# Designing a minibinder against ferrous iron transport protein A

The target is ferrous iron transport protein A, a small bacterial protein associated with iron uptake.

Target sequence: MSHPAEPIHRDAISPDRVPRAREDHVAEAPVSLASLEVGATARVVSVDAEGPAGRRLQDLGFVPGTLVEVRRRAPLGDPVEFELRGTHLCLRRGEAARIRVRRA

Starting minibinder, 89 residues: FEELVEELIEAIKQGASLSTLSRYLMEILDLFHEIVKKDPSKALEKKREMQRIADVYAENREKFSAGIVKDAIEAMMDSADEFIEILAQ

This is the structural model for those sequences.
Amino acid sequence: MSHPAEPIHRDAISPDRVPRAREDHVAEAPVSLASLEVGATARVVSVDAEGPAGRRLQDLGFVPGTLVEVRRRAPLGDPVEFELRGTHLCLRRGEAARIRVRRA
Amino acid sequence: FEELVEELIEAIKQGASLSTLSRYLMEILDLFHEIVKKDPSKALEKKREMQRIADVYAENREKFSAGIVKDAIEAMMDSADEFIEILAQ
């Protein structure tokens, strides 16, 4: 006999229709790729850059769903090396800041 | 230092992958920082060596489809310039 009206998920709620699906929306808000520490892994949500710069980043593989790892930072923190699909590449911190990700 | 610069130059001439070039760029910048921190009078010499990388890239630009390698090289050079300015302060 339990009183977990809160576990919302079961009967009480028509759980089904609601809660679990919503977790996708409540998952950690996207952050700037430039804000992650060395060693962090994240998935791309979007590229927040208009014009040629944004296109170039997308052509490099920064598209929704792609896994990115922060590999190392230069001594002054810029540029930063990332790993993407087994490829290493350097971006300026300003460019990395245009890439929105969720920690993986 | 000079050994890594020559290796990167050779990699550029061979059209090496972005991954290979990026790794060299980061290593070279790390060494630049170490060398110039110990002996700031070497800053211009080492920066000139790094400029050779940009020059070789320009001679081999057709081997690389986008300007991303160019941007990475410029980012390395800008970081080196920033360090030199900090030391001059």

The site on the target includes strand residues Arg72, Arg73, Glu81 and Thr87 to Leu91, a loop bearing Ala74, Pro75, Leu76, Asp78 and Pro79, loop residue Arg92, and helical residues Arg56 and Leu60. The binder meets it with its second and fourth helices.

All structures and binding effects described here come from computation, not measurement. Each round mutates the incumbent, meaning the best design so far.

## Round 1: L18V/H33L

Binder Leu18 rests against target Leu89, and binder His33 against target Pro75. Versus the incumbent, the starting design, L18V/H33L is predicted to bind worse and is dropped. No reliable binding geometry emerges. A shorter side chain at 18 or the missing ring at 33 could loosen the fit, but the two are not separated.

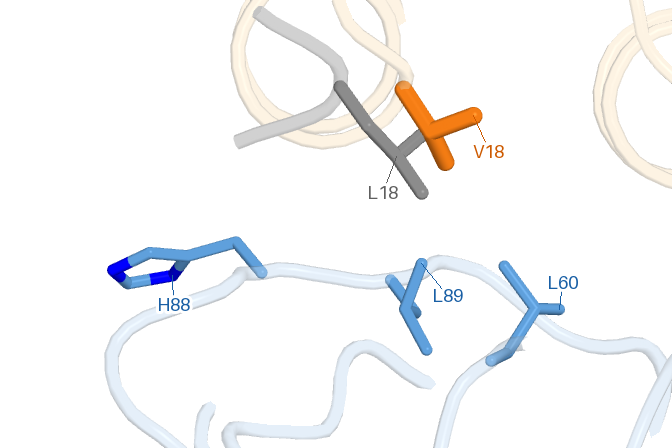
L18V near target Leu60, His88 and Leu89, with the old side chain gray, the new one orange and target residues blue. Throughout, dashed lines are the polar contacts of just the one model drawn; the text follows the consensus of the predictions, so the two can differ.

## Round 2: L18T

This mutation alone replaces the binder leucine touching target Leu89. Next to the incumbent, the variant is predicted to bind about equally well and is not adopted. Thr18 still reaches Leu89, suggesting that a smaller, partly polar side chain suffices.

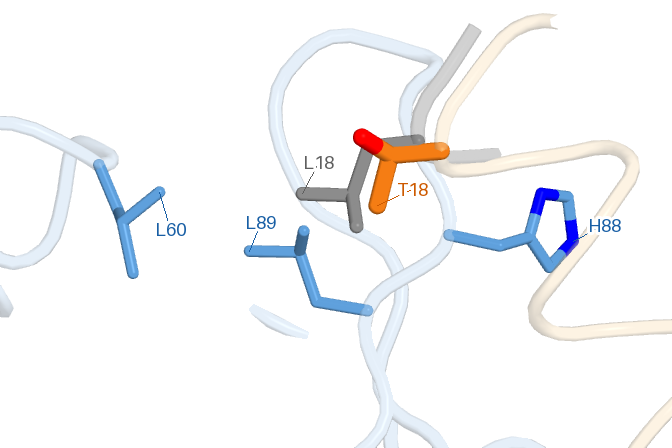
L18T near target Leu60, His88 and Leu89.

## Round 3: L29E/A75S

Binder Leu29 contacts target Ala74 and Pro79, while binder Ala75 contacts target Pro79 and Arg92. The mutant looks like a large step backward in predicted binding and is discarded. The complex cannot be modelled reliably. Both mutations bring polar groups toward Pro79, whose nonpolar ring would offer little compensation for the water they shed.

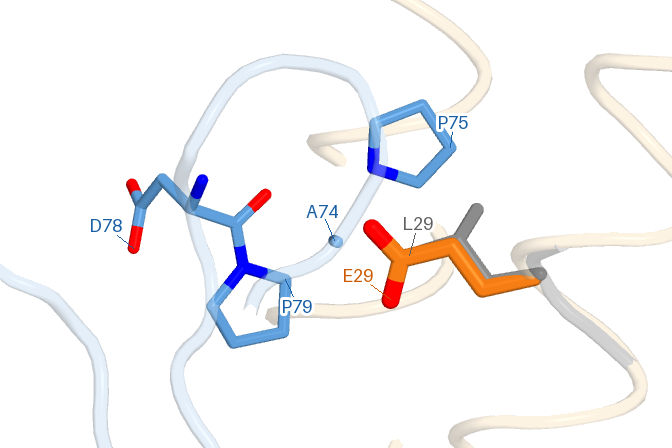
L29E, overlaid on the earlier design's pose, near target Ala74, Pro75, Asp78 and Pro79.

## Round 4: H33Y/D78Y

Binder His33 touches target Pro75, and binder Asp78 forms a salt bridge with target Arg92. Versus the incumbent, H33Y/D78Y is expected to bind worse and is dropped. Its placement is uncertain. Tyrosine cannot reproduce the salt bridge, a plausible cost, though the larger ring at 33 may also contribute.

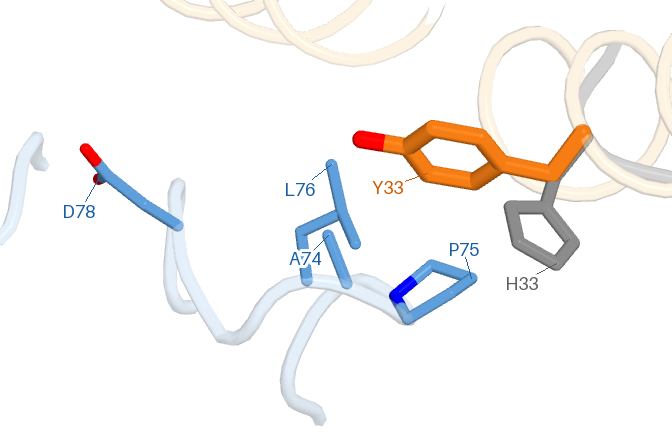
H33Y near target Ala74, Pro75, Leu76 and Asp78.

## Round 5: H33I/A75W

Binder His33 lies against target Pro75, and binder Ala75 against target Pro79 and Arg92. Next to the incumbent, this variant is predicted to bind far worse and is rejected. No dependable pose results. Tryptophan may be too bulky for the space alanine occupies, although the effect of Ile33 is not isolated.

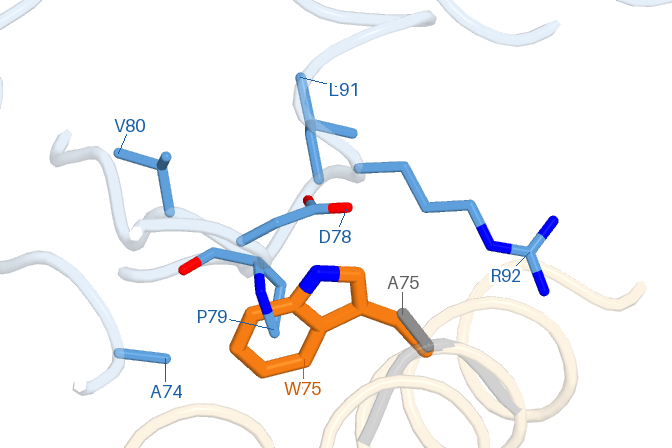
A75W, overlaid on the earlier design's pose, near target Ala74, Asp78, Pro79, Val80, Leu91 and Arg92.

## Round 6: R23D/D30Y

Binder Arg23 leans on target His88, and binder Asp30 pairs with target Arg72. The mutant looks like a large improvement in predicted binding and becomes the incumbent.

Asp23 hydrogen-bonds to His88, despite lying near the like charge of target Glu81. Tyr30 gives up the salt bridge but hydrogen-bonds to the target's Arg73 backbone and covers Pro75. Binder Ser22 trades its bond to the His88 backbone for one to Glu81, and binder Leu29 leaves Pro79. Added nonpolar contact at 30 and removal of a positive charge near Arg72 could both help; neither mutation is tested alone.

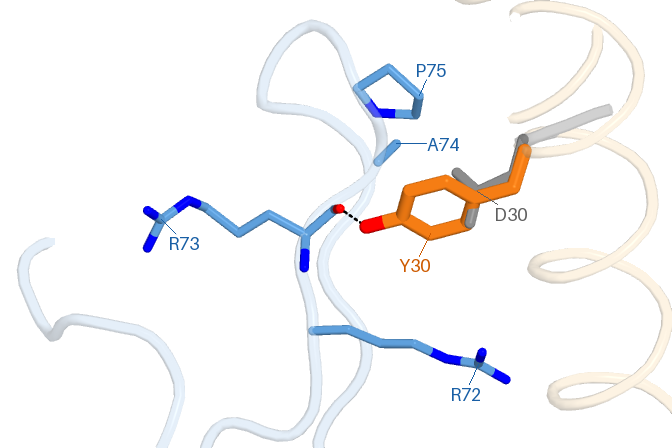
D30Y near target Arg72, Arg73, Ala74 and Pro75.

## Round 7: D23E/H33F

Binder Asp23 hydrogen-bonds to target His88 close to Glu81, and binder His33 contacts target Pro75. Versus the incumbent, D23E/H33F is predicted to bind worse and is dropped. Glu23 keeps the hydrogen bond, and Phe33 touches both Pro75 and Leu76. Other contacts shift both ways, with binder Ser22 losing its bond to Glu81, and they do not clearly explain the decline.

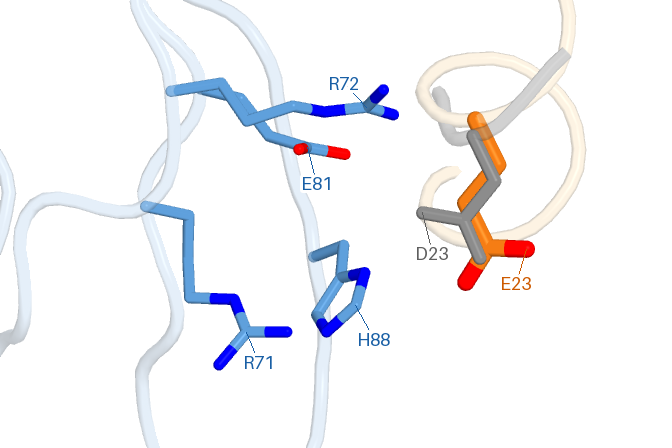
D23E near target Arg71, Arg72, Glu81 and His88.

## Round 8: A75E/E82N

Binder Ala75 sits against target Pro79 and Arg92, and binder Glu82 against target Leu76. Next to the incumbent, the variant is expected to bind far worse and is discarded. It has no well-defined pose. Glutamate might pair with Arg92 in principle, but could crowd Pro79 and repel target Asp78. The shorter Asn82 may also fall short of Leu76.

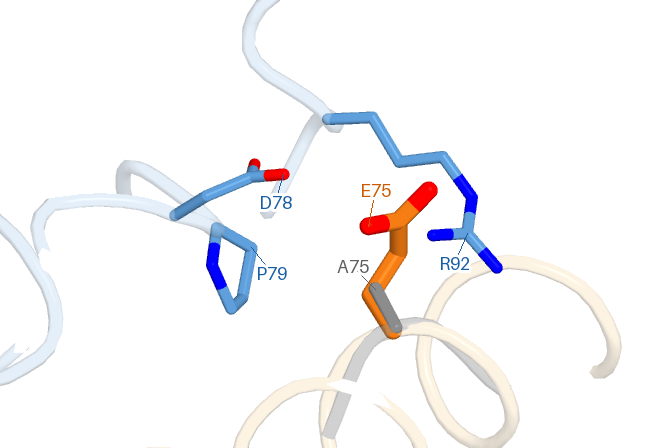
A75E, overlaid on the earlier design's pose, near target Asp78, Pro79 and Arg92.

## Round 9: S19T

Binder Ser19 touches target His88 and hydrogen-bonds to its backbone. The mutant looks like an improvement in predicted binding and is carried forward. Thr19 retains both interactions and adds a backbone-to-backbone hydrogen bond with His88. Binder Leu18 gains contact with target Thr87, while binder Ser22 loses a bond to the Cys90 backbone and binder Ile68 loses contact with Arg56. Threonine keeps the hydroxyl, and its extra methyl may settle the helix against the target strand.

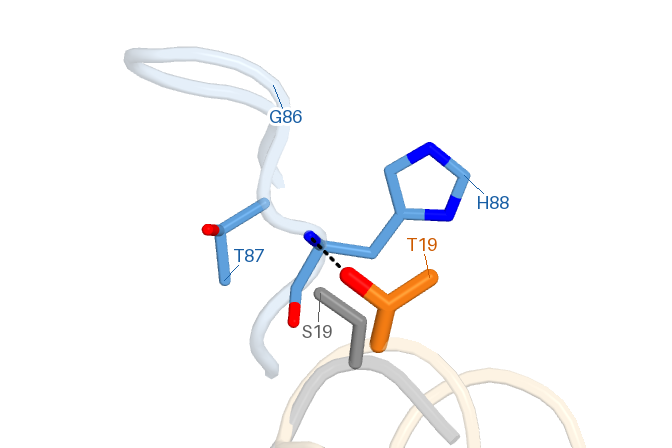
S19T near target Gly86, Thr87 and His88.

## Round 10: M26Q/E82V

Binder Met26 nestles among target Arg72, Arg73, Ala74, Glu81 and Cys90, while binder Glu82 touches target Leu76. Versus the incumbent, M26Q/E82V is predicted to bind far worse and is rejected. No trustworthy complex is obtained. A polar amide may poorly replace methionine's flexible, nonpolar chain in this central position, but Val82 could share responsibility.

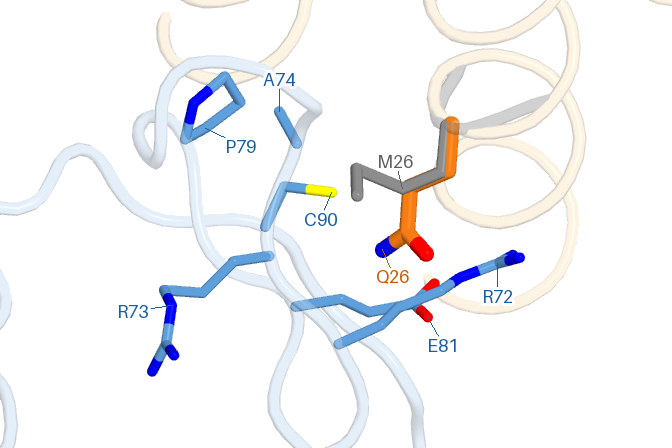
M26Q, overlaid on the earlier design's pose, near target Arg72, Arg73, Ala74, Pro79, Glu81 and Cys90.

## Round 11: T19V/I68A

Binder Thr19 hydrogen-bonds to the target's His88 backbone, and binder Ile68 meets target Leu60. Next to the incumbent, the variant is predicted to bind far worse and is dropped. Its pose is unresolved. Valine mimics threonine's shape without the hydroxyl, and alanine removes much of the hydrophobic bulk facing Leu60; either loss could matter.

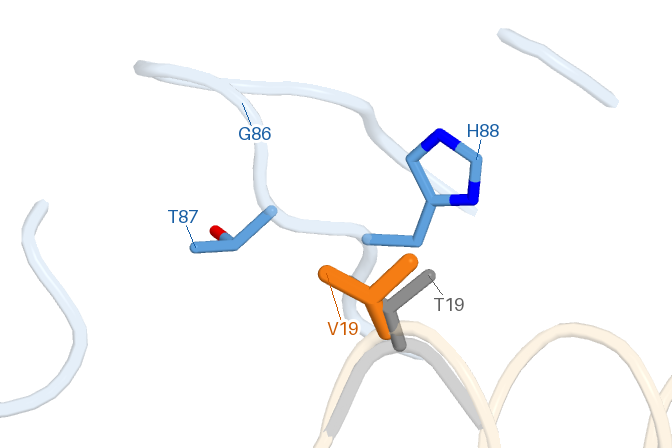
T19V near target Gly86, Thr87 and His88.

## Round 12: L8M/L18T/G67D

Binder Leu8, in the first helix, makes no lasting target contact. Binder Leu18 now touches target Thr87, and binder Gly67 grazes target Arg56. The mutant looks like an improvement in predicted binding and takes over as incumbent.

Met8 stays clear of the target, Thr18 contacts Leu89, and Asp67 only brushes Arg56. Attraction between Asp67 and Arg56, or a steadier helix without glycine, might help, but the contacts establish no cause. L18T alone was about neutral in an earlier background.

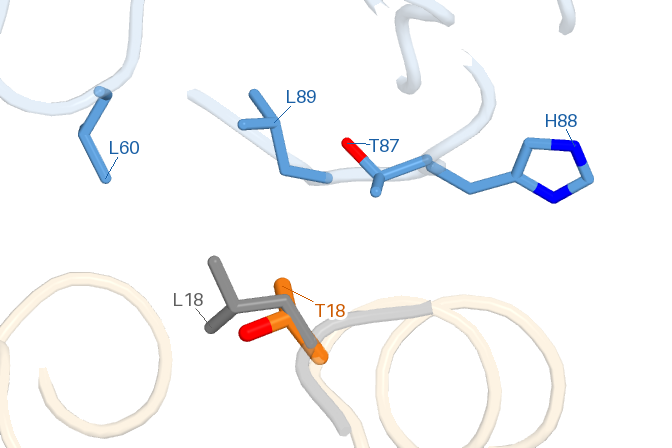
L18T near target Leu60, Thr87, His88 and Leu89.

## Round 13: L25I/E27D

Binder Leu25 lightly touches target Pro79 and Cys90, and binder Glu27 forms a salt bridge with target Arg72. Versus the incumbent, L25I/E27D is predicted to bind better and is adopted.

Ile25 skims only Cys90, and Asp27 preserves the salt bridge. Binder Ser22 returns from Glu81 to the His88 backbone, and binder Leu29 shifts from Ala74 to Pro79. The pair may seat the helix more favorably, though neither mutation can be credited individually.

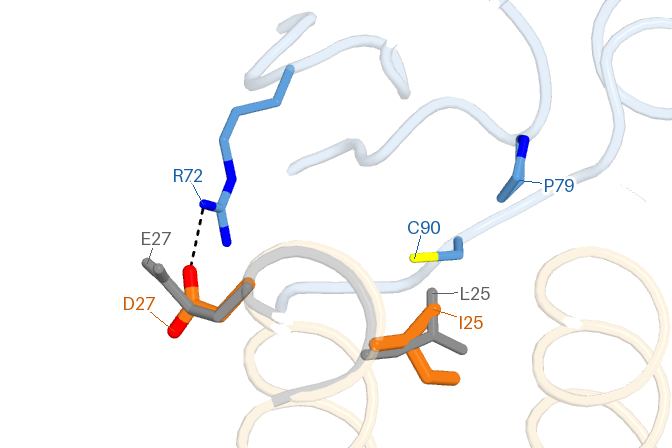
E27D and L25I near target Arg72, Pro79 and Cys90.

## Round 14: H33R/D78G

Binder His33 contacts target Pro75, and binder Asp78 pairs with target Arg92. Next to the incumbent, the variant is expected to bind far worse and is discarded. Arg33 still touches Pro75, but Gly78 makes no persistent contact. The lost salt bridge and glycine's tendency to destabilize helices are plausible causes, although an added positive charge at 33 may also hurt.

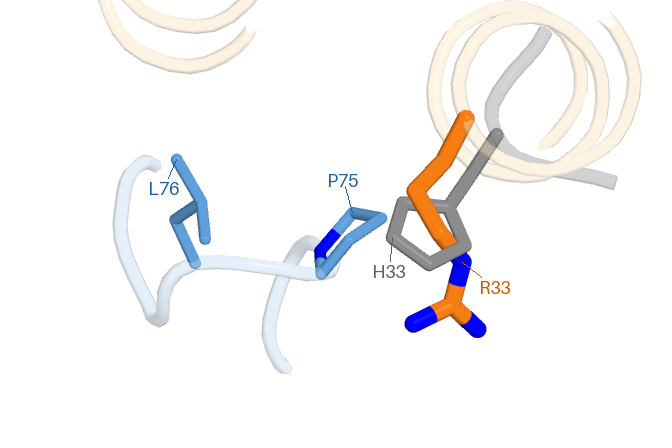
H33R near target Pro75 and Leu76.

## Round 15: A75G

This mutation removes the binder methyl group lying against target Pro79 and Arg92. The mutant looks essentially unchanged in predicted binding, and the incumbent stands. Gly75 only grazes target Asp78, Pro79 and Arg92. Elsewhere, gains and losses may offset: binder Ile68 reaches target Leu91, for example, while binder Phe83 leaves Leu76. The methyl appears dispensable.

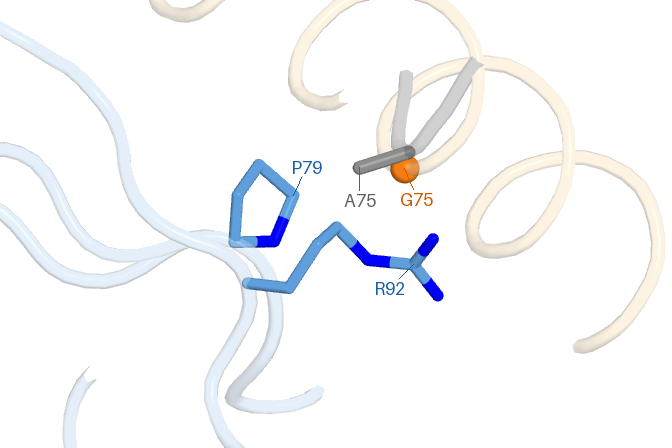
A75G near target Pro79 and Arg92.

## Round 16: L29R/A75Q

Binder Leu29 and Ala75 both touch target Pro79, and Ala75 also meets Arg92. Versus the incumbent, L29R/A75Q is predicted to bind far worse and is rejected.

Arg29 contacts target Ala74 and Pro79 and hydrogen-bonds to the target's Asp78 backbone. Gln75 contacts Asp78, Pro79 and Arg92, while binder Ile86 loses Leu76. The new contacts may not repay the cost of burying long polar side chains around Pro79, an inference consistent with round 3.

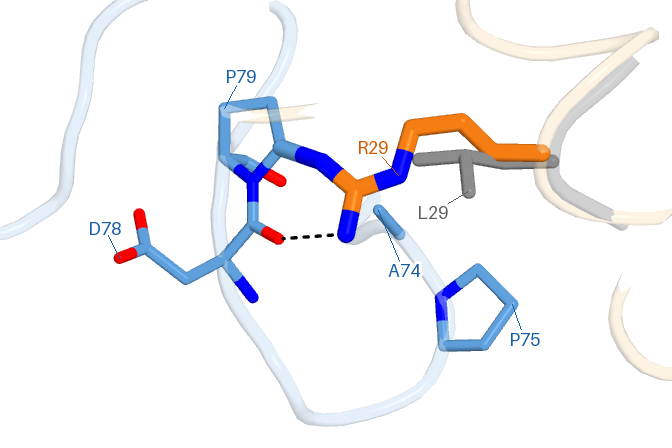
L29R near target Ala74, Pro75, Asp78 and Pro79.

## Round 17: Y30M

Binder Tyr30 lies against target Arg73 and Pro75 and hydrogen-bonds to the Arg73 backbone. Next to the incumbent, the variant is predicted to bind about equally well and is not adopted. Met30 contacts Arg72 and Pro75 without that hydrogen bond, while binder Leu29 and Phe83 lose contact with Pro79 and Leu76, respectively. Covering Pro75 may matter more than the hydroxyl.

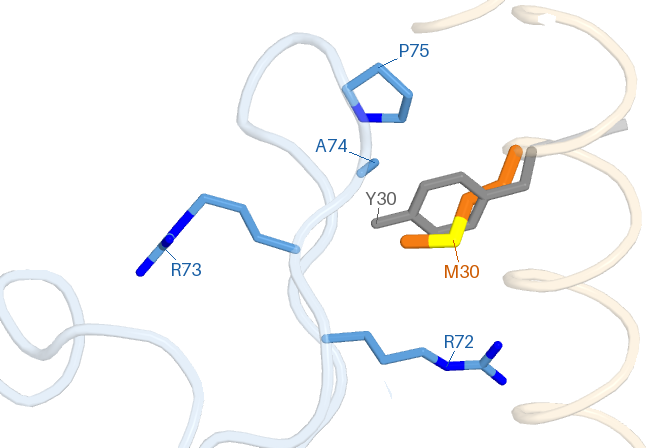
Y30M near target Arg72, Arg73, Ala74 and Pro75.

## The final design and what the target favors

The best design overall comes from round 13 and carries L8M/L18T/S19T/R23D/L25I/E27D/D30Y/G67D. It is predicted to bind far better than the starting design, with a confidently modelled interface.

Final sequence: FEELVEEMIEAIKQGASTTTLSDYIMDILYLFHEIVKKDPSKALEKKREMQRIADVYAENREKFSADIVKDAIEAMMDSADEFIEILAQ

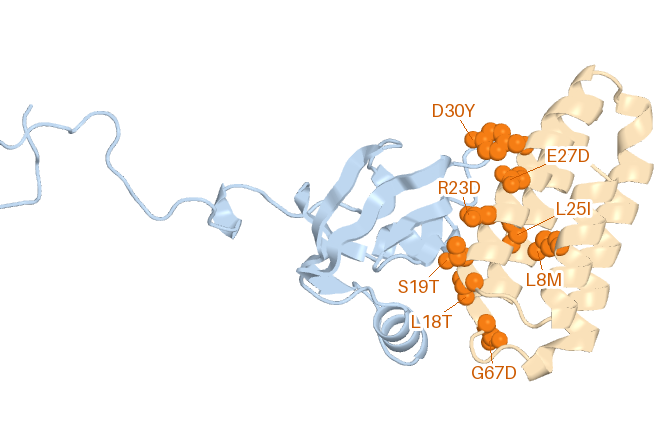
The whole final complex, with the target pale blue, the binder pale orange and side chains that differ from the start as orange spheres.

On the binder's second helix, the predictions favor threonine at 19 and serine at 22, both bonding to the target's His88 backbone, with leucine or threonine at 18 against Leu89. Aspartates at 23 and 27 pair with target Arg72. Methionine at 26 fills the center, leucine at 29 meets Pro79, and tyrosine or methionine at 30 covers Pro75. Histidine remains the choice at 33, although its replacements were never tested alone.

On the fourth helix, the predictions favor retaining Ile68 against target Leu60, Asp71 and Asp78 paired with target Arg56 and Arg92, and Glu82, Phe83 and Ile86 around target Leu76. Alanine or glycine suits position 75.

The predictions disfavor charged residues at binder position 29, polar or bulky ones at 75, glutamine at 26, and loss of the hydroxyl at 19, the bulk at 68 or the acid at 78. Because these warnings come from paired mutations, each remains provisional.